Substitutions in an antibody Fv against Caldivirga maquilingensis acylphosphatase

The site on this acylphosphatase posed a problem of mixed chemistry. A helix bearing lysines lay beside strands rich in acidic residues, with valines and isoleucines among the charges. A binder had to cover nonpolar surface while accommodating charges of both signs.

Target sequence: MGSGVRVRVIVKGIVQGVGFRSFIRRHATALGLTGYVRNLPDGESVEIVVSGPEDRVNELIKLAKRGPPAAVVDSVEVEPYEGVEDFTGFSVRYD

Starting Fv: VH: QVQLQQSGPRLVRPSQTLSLTCAISGDSVSARYVSWSWIRQSPSRGLEWLGRTDVFLLLSNDYAVSVKSRITVNPDTSRNQFTLQLNSVTPEDTALYYCAREPLTSREKGFNYWGQGTLVTVSS VL: QSALTQPASVSGSPGQSITISCTGTSSDVRYVKYVTWYQQHPDKAPKVLLYYVNKRASGVSSRFSGSKSGNTASLTISGLQAEDQADYHCSSPGRGGTVVFGGGTKLTVL

Computed backbone of the complex, before any changes:
Amino acid sequence: MGSGVRVRVIVKGIVQGVGFRSFIRRHATALGLTGYVRNLPDGESVEIVVSGPEDRVNELIKLAKRGPPAAVVDSVEVEPYEGVEDFTGFSVRYD
Amino acid sequence: QVQLQQSGPRLVRPSQTLSLTCAISGDSVSARYVSWSWIRQSPSRGLEWLGRTDVFLLLSNDYAVSVKSRITVNPDTSRNQFTLQLNSVTPEDTALYYCAREPLTSREKGFNYWGQGTLVTVSS
Amino acid sequence: QSALTQPASVSGSPGQSITISCTGTSSDVRYVKYVTWYQQHPDKAPKVLLYYVNKRASGVSSRFSGSKSGNTASLTISGLQAEDQADYHCSSPGRGGTVVFGGGTKLTVL
Repeated sequence: MGSGVRVRVIVKGIVQGVGFRSFIRRHATALGLTGYVRNLPDGESVEIVVSGPEDRVNELIKLAKRGPPAAVVDSVEVEPYEGVEDFTGFSVRYD
Repeated sequence: QVQLQQSGPRLVRPSQTLSLTCAISGDSVSARYVSWSWIRQSPSRGLEWLGRTDVFLLLSNDYAVSVKSRITVNPDTSRNQFTLQLNSVTPEDTALYYCAREPLTSREKGFNYWGQGTLVTVSS
Repeated sequence: QSALTQPASVSGSPGQSITISCTGTSSDVRYVKYVTWYQQHPDKAPKVLLYYVNKRASGVSSRFSGSKSGNTASLTISGLQAEDQADYHCSSPGRGGTVVFGGGTKLTVL
């Protein structure tokens, strides 16, 4: 299951309305990671909650820092995910 | 308590490489939610962030545009330290150089621990 | 020059409140919504005061507060004390994971 790490990642910038969530879901799924990605209500942040092997989680964070072509990433915050939810796949969540 | 101890030469000739080391105690250069930066300070430019390294994420080092072609920041996990190398220095690189710790989390931001500073003079 | 502009100096008397500004370029207000403020005494490294404009770092007195309006972030020091005499710097994230500092402000306590 989540045998590695569980992290919450907050990506700030021009990251909503630029294909960011689809970009993250595609890469997370290809990496075999579980969790979710969603837009935050502030209009300028995306939350990624992700679980899996540390090296694959780190690769997803690296991809998130770059983003899809239209994105402009200003900062990335990473912290332990302290919620209790277990994930069975990787999904896009909506407000 | 986290402590950053800097070392390196204080006089460098133009065109040479400036090399500084920052030894870490009370934390690890490979700490999962922390990055490590070099920042310099001069009367003419104030504080100037130069670059960072991040062992946990291994994403990429980030460098300031003004020095990107000349700078390398490297971690050394075996010695719990990180280094600055700045190639092809000129007298405009004369400054007080600091290493600093930057938490990546949302609950603590900014450079929260700094080295003691190293005044580096670039002159012939 | 710097994408963040600060006044070169400010002064105040003990007990007064003073404000130091940090102004982003007119075209991008994002520089000021993530501002971090630092205090630097002579011959010492900077120390974090506030982050995210108005959140105090651990151990920082409530005399230090922050705000923003438009493309300007402000640090306010109330009840000015002699030990507040120092340089004050603002910073913000830049493009591509970079960090930008303001030019710094020297505070003199009269």

All structures and binding outcomes here were computed, and none was measured. Numbering is sequential along each chain. Binder residues are labelled heavy or light, and unlabelled residues belong to the target.

In the starting model, heavy CDR2 lay against the helix, heavy CDR3 ran along the strand at Val78, and light CDR1 reached Glu44 and Asp74. Each mutant was made from, and compared with, the best design so far, called the template.

Mutant 1 was heavy F56Y + heavy S106P + light G97F. Heavy Phe56 had rested on Glu54, heavy Ser106 had hydrogen-bonded to Glu79, and light Gly97 had only grazed Val73 and Asp74. The combination improved predicted binding and became the template. Heavy Tyr56 hydrogen-bonded to Glu54, heavy Pro106 lay against Glu77 and Glu79, and heavy Arg107 gained a salt bridge to Glu79. Light Phe97 covered Lys65 and the strand from Val73 to Val76. This added coverage plausibly helped, though the mutant alone could not apportion credit.

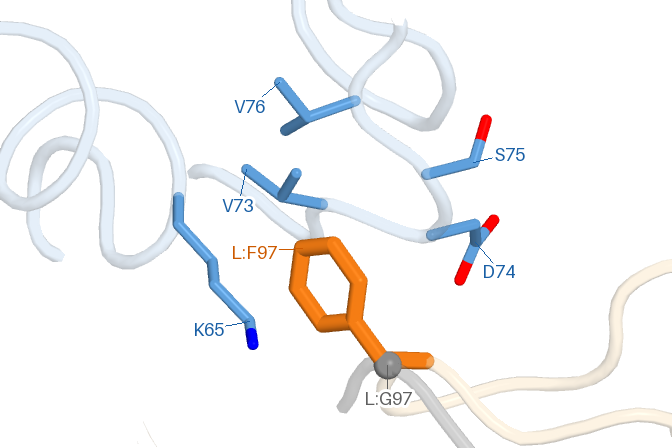
Light G97F, with the old residue in gray, the new side chain in orange, and target Lys65 and Val73 to Val76 in blue. In every panel, a dashed line is a polar contact in that particular model; only those that persist from model to model count as bonds in the text.

Mutant 2, light F97D, replaced the ring spanning Lys65 and that strand. The change seemed to hurt predicted binding badly, and no reliable complex emerged. Aspartate probably gave up nonpolar contact while bringing a negative charge close to Asp74.

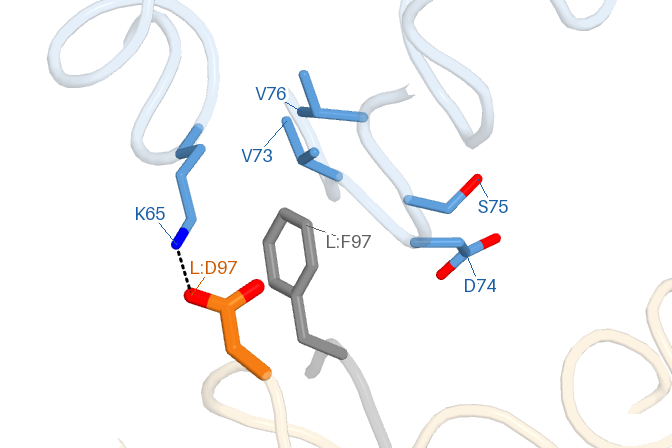
Light F97D beside target Lys65 and Val73 to Val76.

Mutant 3, light F97G, took the same ring off Lys65 and the strand by restoring glycine. In the model, this likely disfavored complex formation. Light Gly97 made only a main-chain hydrogen bond with Asp74. The reversion isolated one substitution from mutant 1 and indicated that the phenylalanine contributed in its own right.

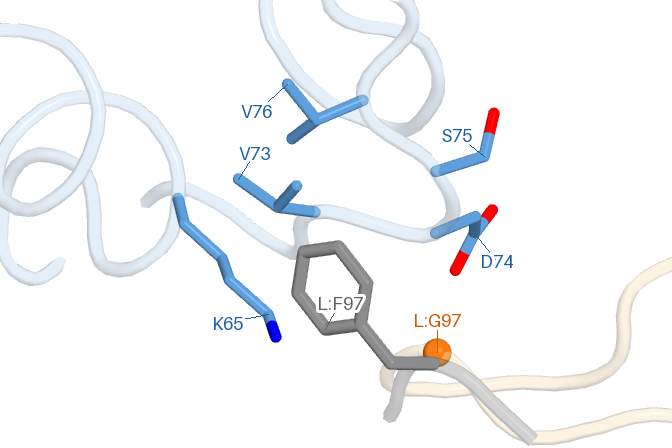
Light F97G beside target Lys65 and Val73 to Val76.

Mutant 4 was heavy L59R + heavy L104E + light F97N. Heavy Leu59 had touched Lys62, heavy Leu104 had paired backbones with Val78, and light Phe97 had bridged helix and strand. The effect on predicted binding was strongly negative. The Fv could not be placed with confidence. Arginine near the helix lysines, glutamate near the acidic strand and loss of the ring were all possible causes.

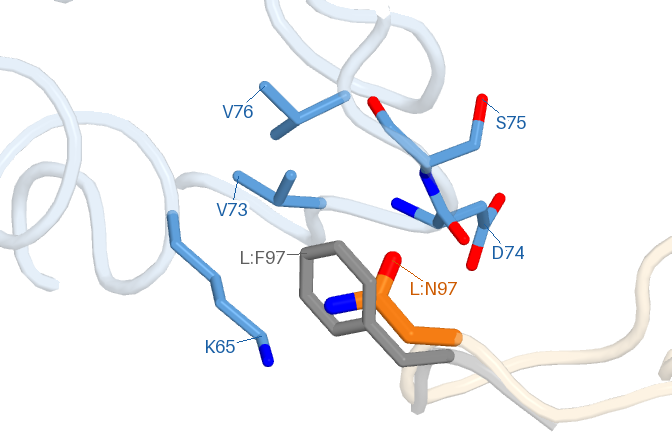
Light F97N, laid onto the template's pose, with target Lys65 and Val73 to Val76.

Mutant 5, heavy L104Q + heavy R107S + light F97N, altered the backbone partner of Val78, the salt-bridge partner of Glu79 and the ring between helix and strand. It greatly weakened predicted binding. Heavy Gln104 kept the backbone bond, but heavy Ser107 made no lasting contact and light Asn97 touched only Lys65. A salt bridge from light Arg95 to Asp74 also disappeared. Losing strand contacts from both chains probably accounted for the drop.

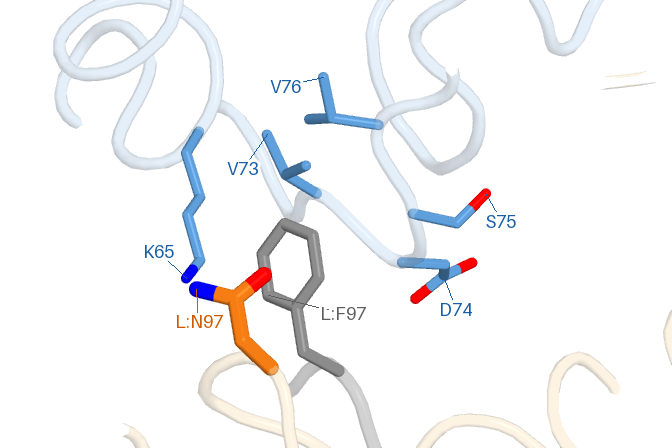
Light F97N near target Lys65 and Val73 to Val76.

Mutant 6, heavy S60D, changed a CDR2 serine that had scarcely reached Lys65. The change seemed to help in the prediction and was carried forward. Heavy Asp60 made a backbone hydrogen bond to Lys65, heavy Tyr56 and heavy Leu57 settled against Asn58, and light Tyr52 met Lys12, while heavy Tyr33 left Glu79 and Pro80. A negative charge may have suited the lysine-bearing helix, although the aspartate formed no salt bridge.

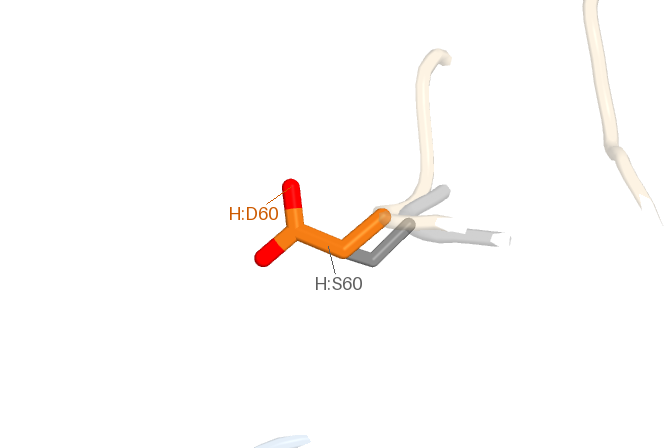
Heavy S60D, with no target residue near enough to be drawn.

Mutant 7, heavy Y33F, removed the hydroxyl from a CDR1 ring lying on Val7 and Val78. By the calculation, it likely disfavored complex formation. Heavy Phe33 kept both contacts and added Pro80, so the contacts did not explain the result.

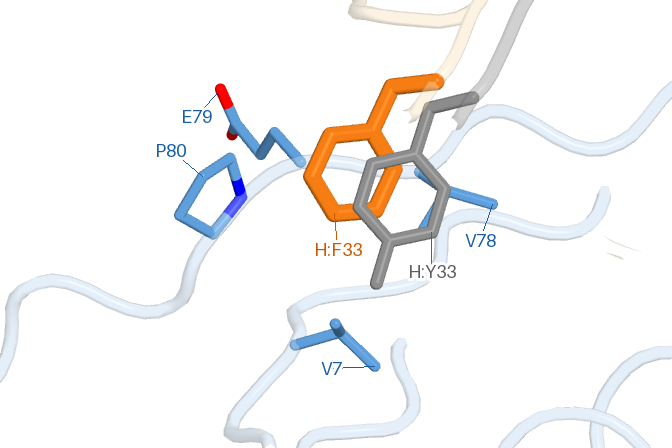
Heavy Y33F with target Val7, Val78, Glu79 and Pro80.

Mutant 8, heavy L59F, enlarged a side chain resting on Lys62 and Lys65. The effect on computed binding was positive, and this became the template. Heavy Phe59 kept both lysines and also reached Ile61. Broader nonpolar contact with the helix apparently outweighed the loss of the light Arg95 salt bridge to Asp74 and of light Phe97's packing against Val73.

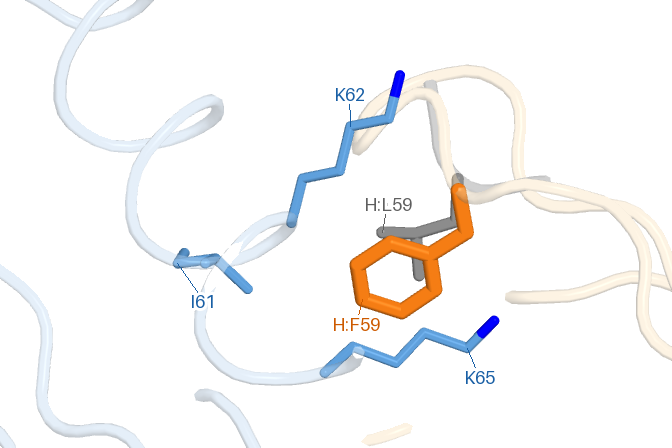
Heavy L59F with target Ile61, Lys62 and Lys65.

Mutant 9 introduced light F97D into this template, where the ring covered Lys65 and Asp74 to Val76 and the backbone bonded to Val73. It sharply weakened predicted binding, again leaving no dependable pose. The heavy-chain gains evidently could not offset exchanging the ring for a carboxylate near Asp74.

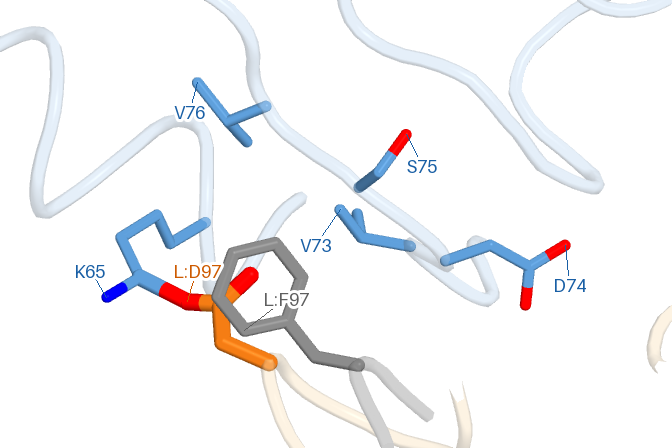
Light F97D with target Lys65 and Val73 to Val76.

Mutant 10 was heavy Y33L + heavy L57Y + light F97K. Heavy Tyr33 had touched Val78, heavy Leu57 had touched Asn58 and Ile61, and light Phe97 had spanned helix and strand. The changes seemed to hurt modelled binding. Both new heavy residues kept those partners, and light Lys97 hydrogen-bonded to the backbones of Lys65 and Val73. However, heavy Arg32 lost its salt bridge to Glu54 and heavy Arg52 came close to Lys65, so poorer charge pairing may have contributed.

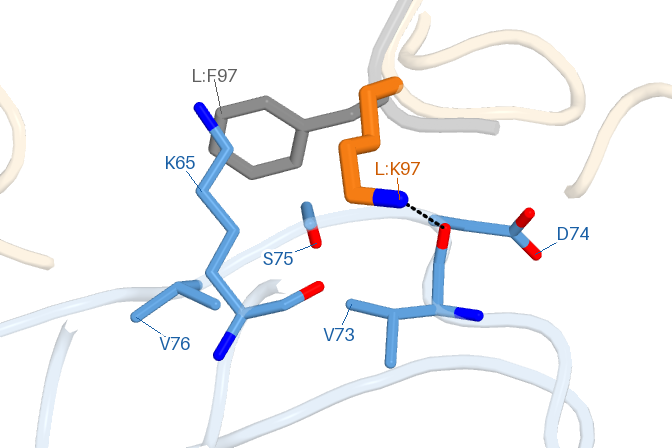
Light F97K with target Lys65 and Val73 to Val76.

Mutant 11, heavy L104F, changed the CDR3 residue whose main chain paired with Val78. The prediction was that it likely disfavored complex formation. Heavy Phe104 kept that bond and added packing against Val78, but heavy Tyr56, heavy Leu58 and heavy Asp60 lost their backbone hydrogen bonds to the helix. Extra bulk at the strand may have shifted heavy CDR2.

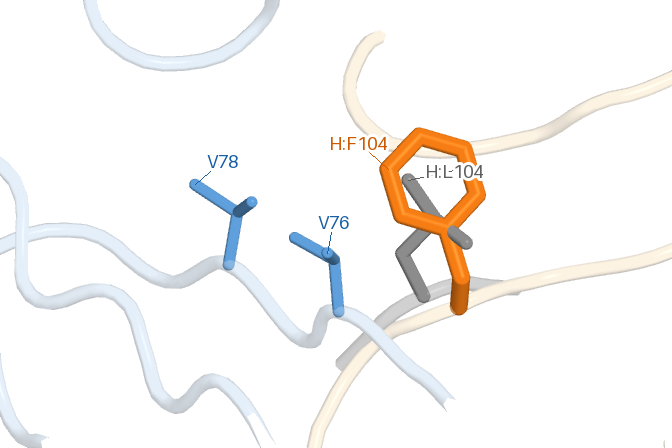
Heavy L104F with target Val76 and Val78.

Mutant 12, heavy Y56N, shortened a residue that had hydrogen-bonded to Glu54 and lain across Glu54 and Asn58. It weakened predicted binding severely. Heavy Asn56 retained only the backbone bond to Asn58, and neighboring residues lost helix contacts. Fresh packing by heavy Tyr33 and light Tyr34 did not compensate. Asparagine was probably too short to replace either the ring or its hydroxyl.

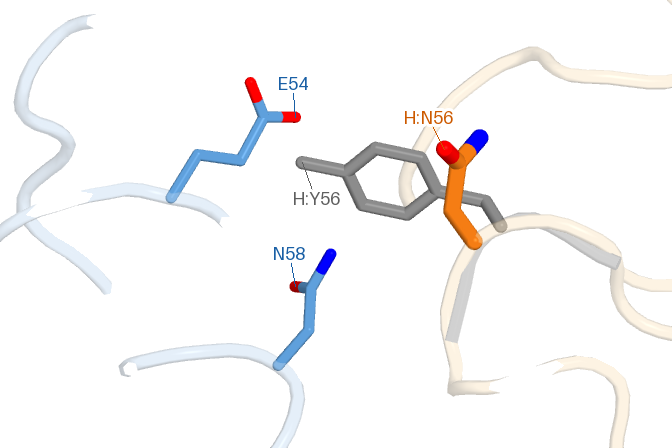
Heavy Y56N with target Glu54 and Asn58.

Mutant 13, heavy Y56F + heavy D60S + light F97G, restored starting residues at positions that had engaged Glu54, Lys65 and the strand around Asp74. The changes seemed to hurt computed binding greatly. Heavy Phe56 and light Gly97 made only backbone bonds, heavy Ser60 had no stable partner, and heavy Phe59 left Ile61. The drop exceeded that of light F97G alone on an earlier template, suggesting that one or both heavy reversions mattered too.

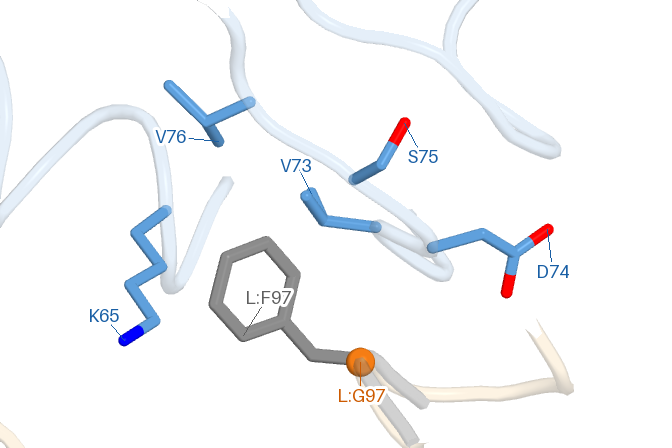
Light F97G near target Lys65 and Val73 to Val76.

Mutant 14, heavy R107K, exchanged the arginine paired with Glu79 for another cation. As modelled, it likely left complex formation about unaffected, and the template kept arginine. Heavy Lys107 only brushed Glu79 and Glu82. The salt bridge therefore appeared dispensable, at least while a positive charge remained nearby.

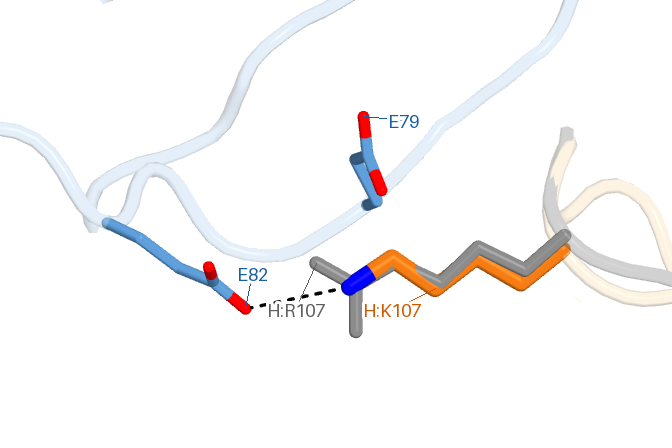
Heavy R107K with target Glu79 and Glu82.

Mutant 15 was heavy L104Y + light K33N + light G94N. Heavy Leu104 had bonded to the Val78 backbone, light Lys33 had formed a salt bridge with Glu44, and light Gly94 had grazed Asp74. The effect on predicted binding was negative. Heavy Tyr104 added packing against Val78, light Asn33 hydrogen-bonded to Glu44, and light Asn94 found no regular partner. Heavy Lys109 lost its salt bridge to Glu77, and heavy Leu58 and heavy Asp60 lost their helix bonds. The resemblance to mutant 11 suggested a cost of aromatic bulk at heavy 104, though it was not isolated here.

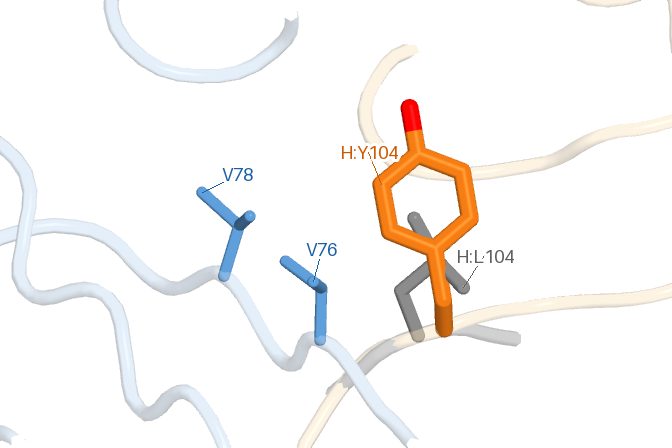
Heavy L104Y with target Val76 and Val78.

Mutant 16, heavy Y33F + heavy F59R + heavy L104E, altered the partners of Val78 and the ring covering Ile61, Lys62 and Lys65. It markedly weakened modelled binding. Heavy Phe33 stayed on Val78, but heavy Arg59 hardly reached the helix and heavy Glu104 lost the backbone pairing. Each new charge faced like charges on the target, which probably outweighed a salt bridge gained between heavy Asp60 and Lys65.

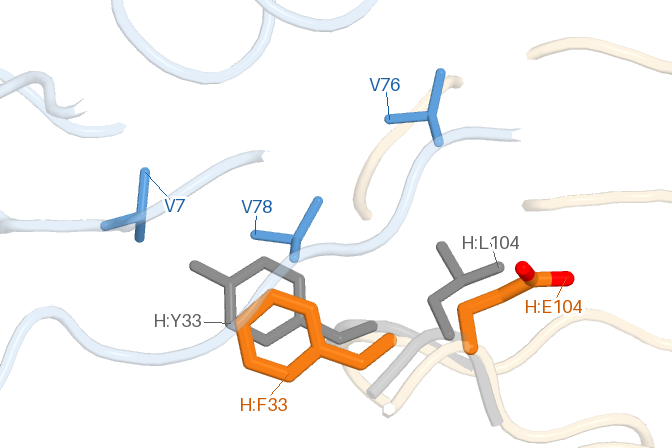
Heavy Y33F and heavy L104E with target Val7, Val76 and Val78.

Mutant 17 was heavy L57M + light K33Y + light F97L. Heavy Leu57 had touched Asn58 and Ile61, light Lys33 had paired with Glu44, and light Phe97 had covered Lys65 and Asp74 to Val76. The changes seemed to hurt predicted binding. Heavy Met57 kept the helix contacts, and light Tyr33 spread over Lys12, Gly13, Glu44 and Asp74, while light Leu97 fell short of Val76. That shorter reach or the missing Glu44 salt bridge could have been responsible.

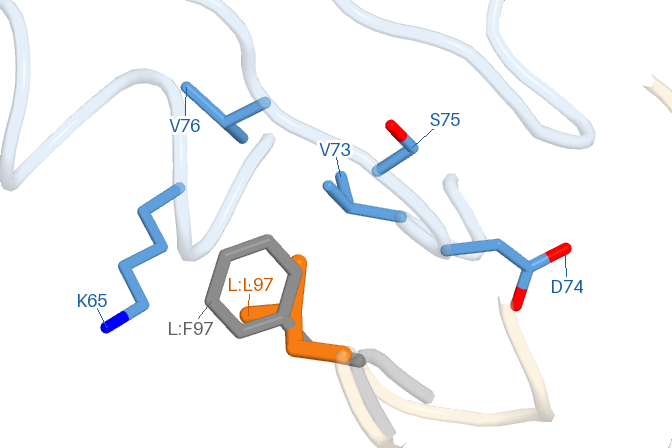
Light F97L with target Lys65 and Val73 to Val76.

The best design overall was mutant 8, carrying heavy F56Y + heavy L59F + heavy S60D + heavy S106P + light G97F. It was predicted to bind far better than the starting Fv, with a confidently modelled interface.

Final Fv: VH: QVQLQQSGPRLVRPSQTLSLTCAISGDSVSARYVSWSWIRQSPSRGLEWLGRTDVYLLFDNDYAVSVKSRITVNPDTSRNQFTLQLNSVTPEDTALYYCAREPLTPREKGFNYWGQGTLVTVSS VL: QSALTQPASVSGSPGQSITISCTGTSSDVRYVKYVTWYQQHPDKAPKVLLYYVNKRASGVSSRFSGSKSGNTASLTISGLQAEDQADYHCSSPGRGFTVVFGGGTKLTVL

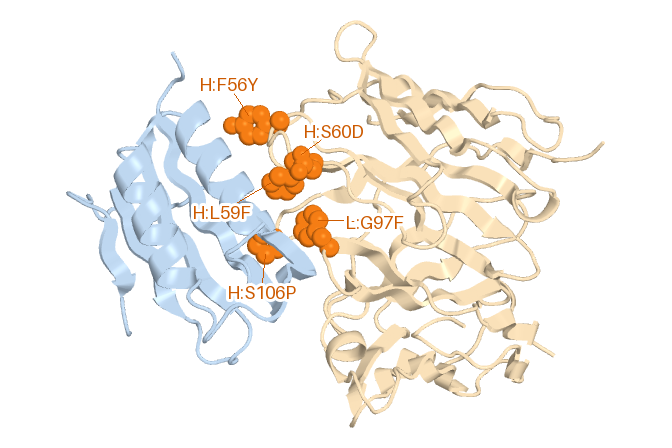
The whole final complex, with the target in pale blue, the binder in pale orange and side chains that differ from the start as orange spheres.

Taken together, the predictions favored aromatic rings at particular places: phenylalanine at light 97 between Lys65 and the Asp74 strand, phenylalanine at heavy 59 over Ile61 and the helix lysines, and tyrosine at heavy 56 against Glu54 and Asn58. They also preferred aspartate to serine at heavy 60, tyrosine to phenylalanine at heavy 33, and leucine at heavy 104, where the backbone paired with Val78. Heavy Pro106 was never tested alone. Around this core, heavy Arg32, heavy Lys109, light Arg30 and light Lys33 met target acids, heavy Asp62 met Lys65, and heavy 107 accepted arginine or lysine.

The predictions argued against glycine or aspartate at light 97, a short polar residue at heavy 56 and an aromatic ring at heavy 104. Less directly, the combined substitutions warned against a cation facing the helix lysines or an anion facing the acidic strand. Added local contact was not favored when it came with the loss of heavy CDR2's hydrogen bonds to the helix.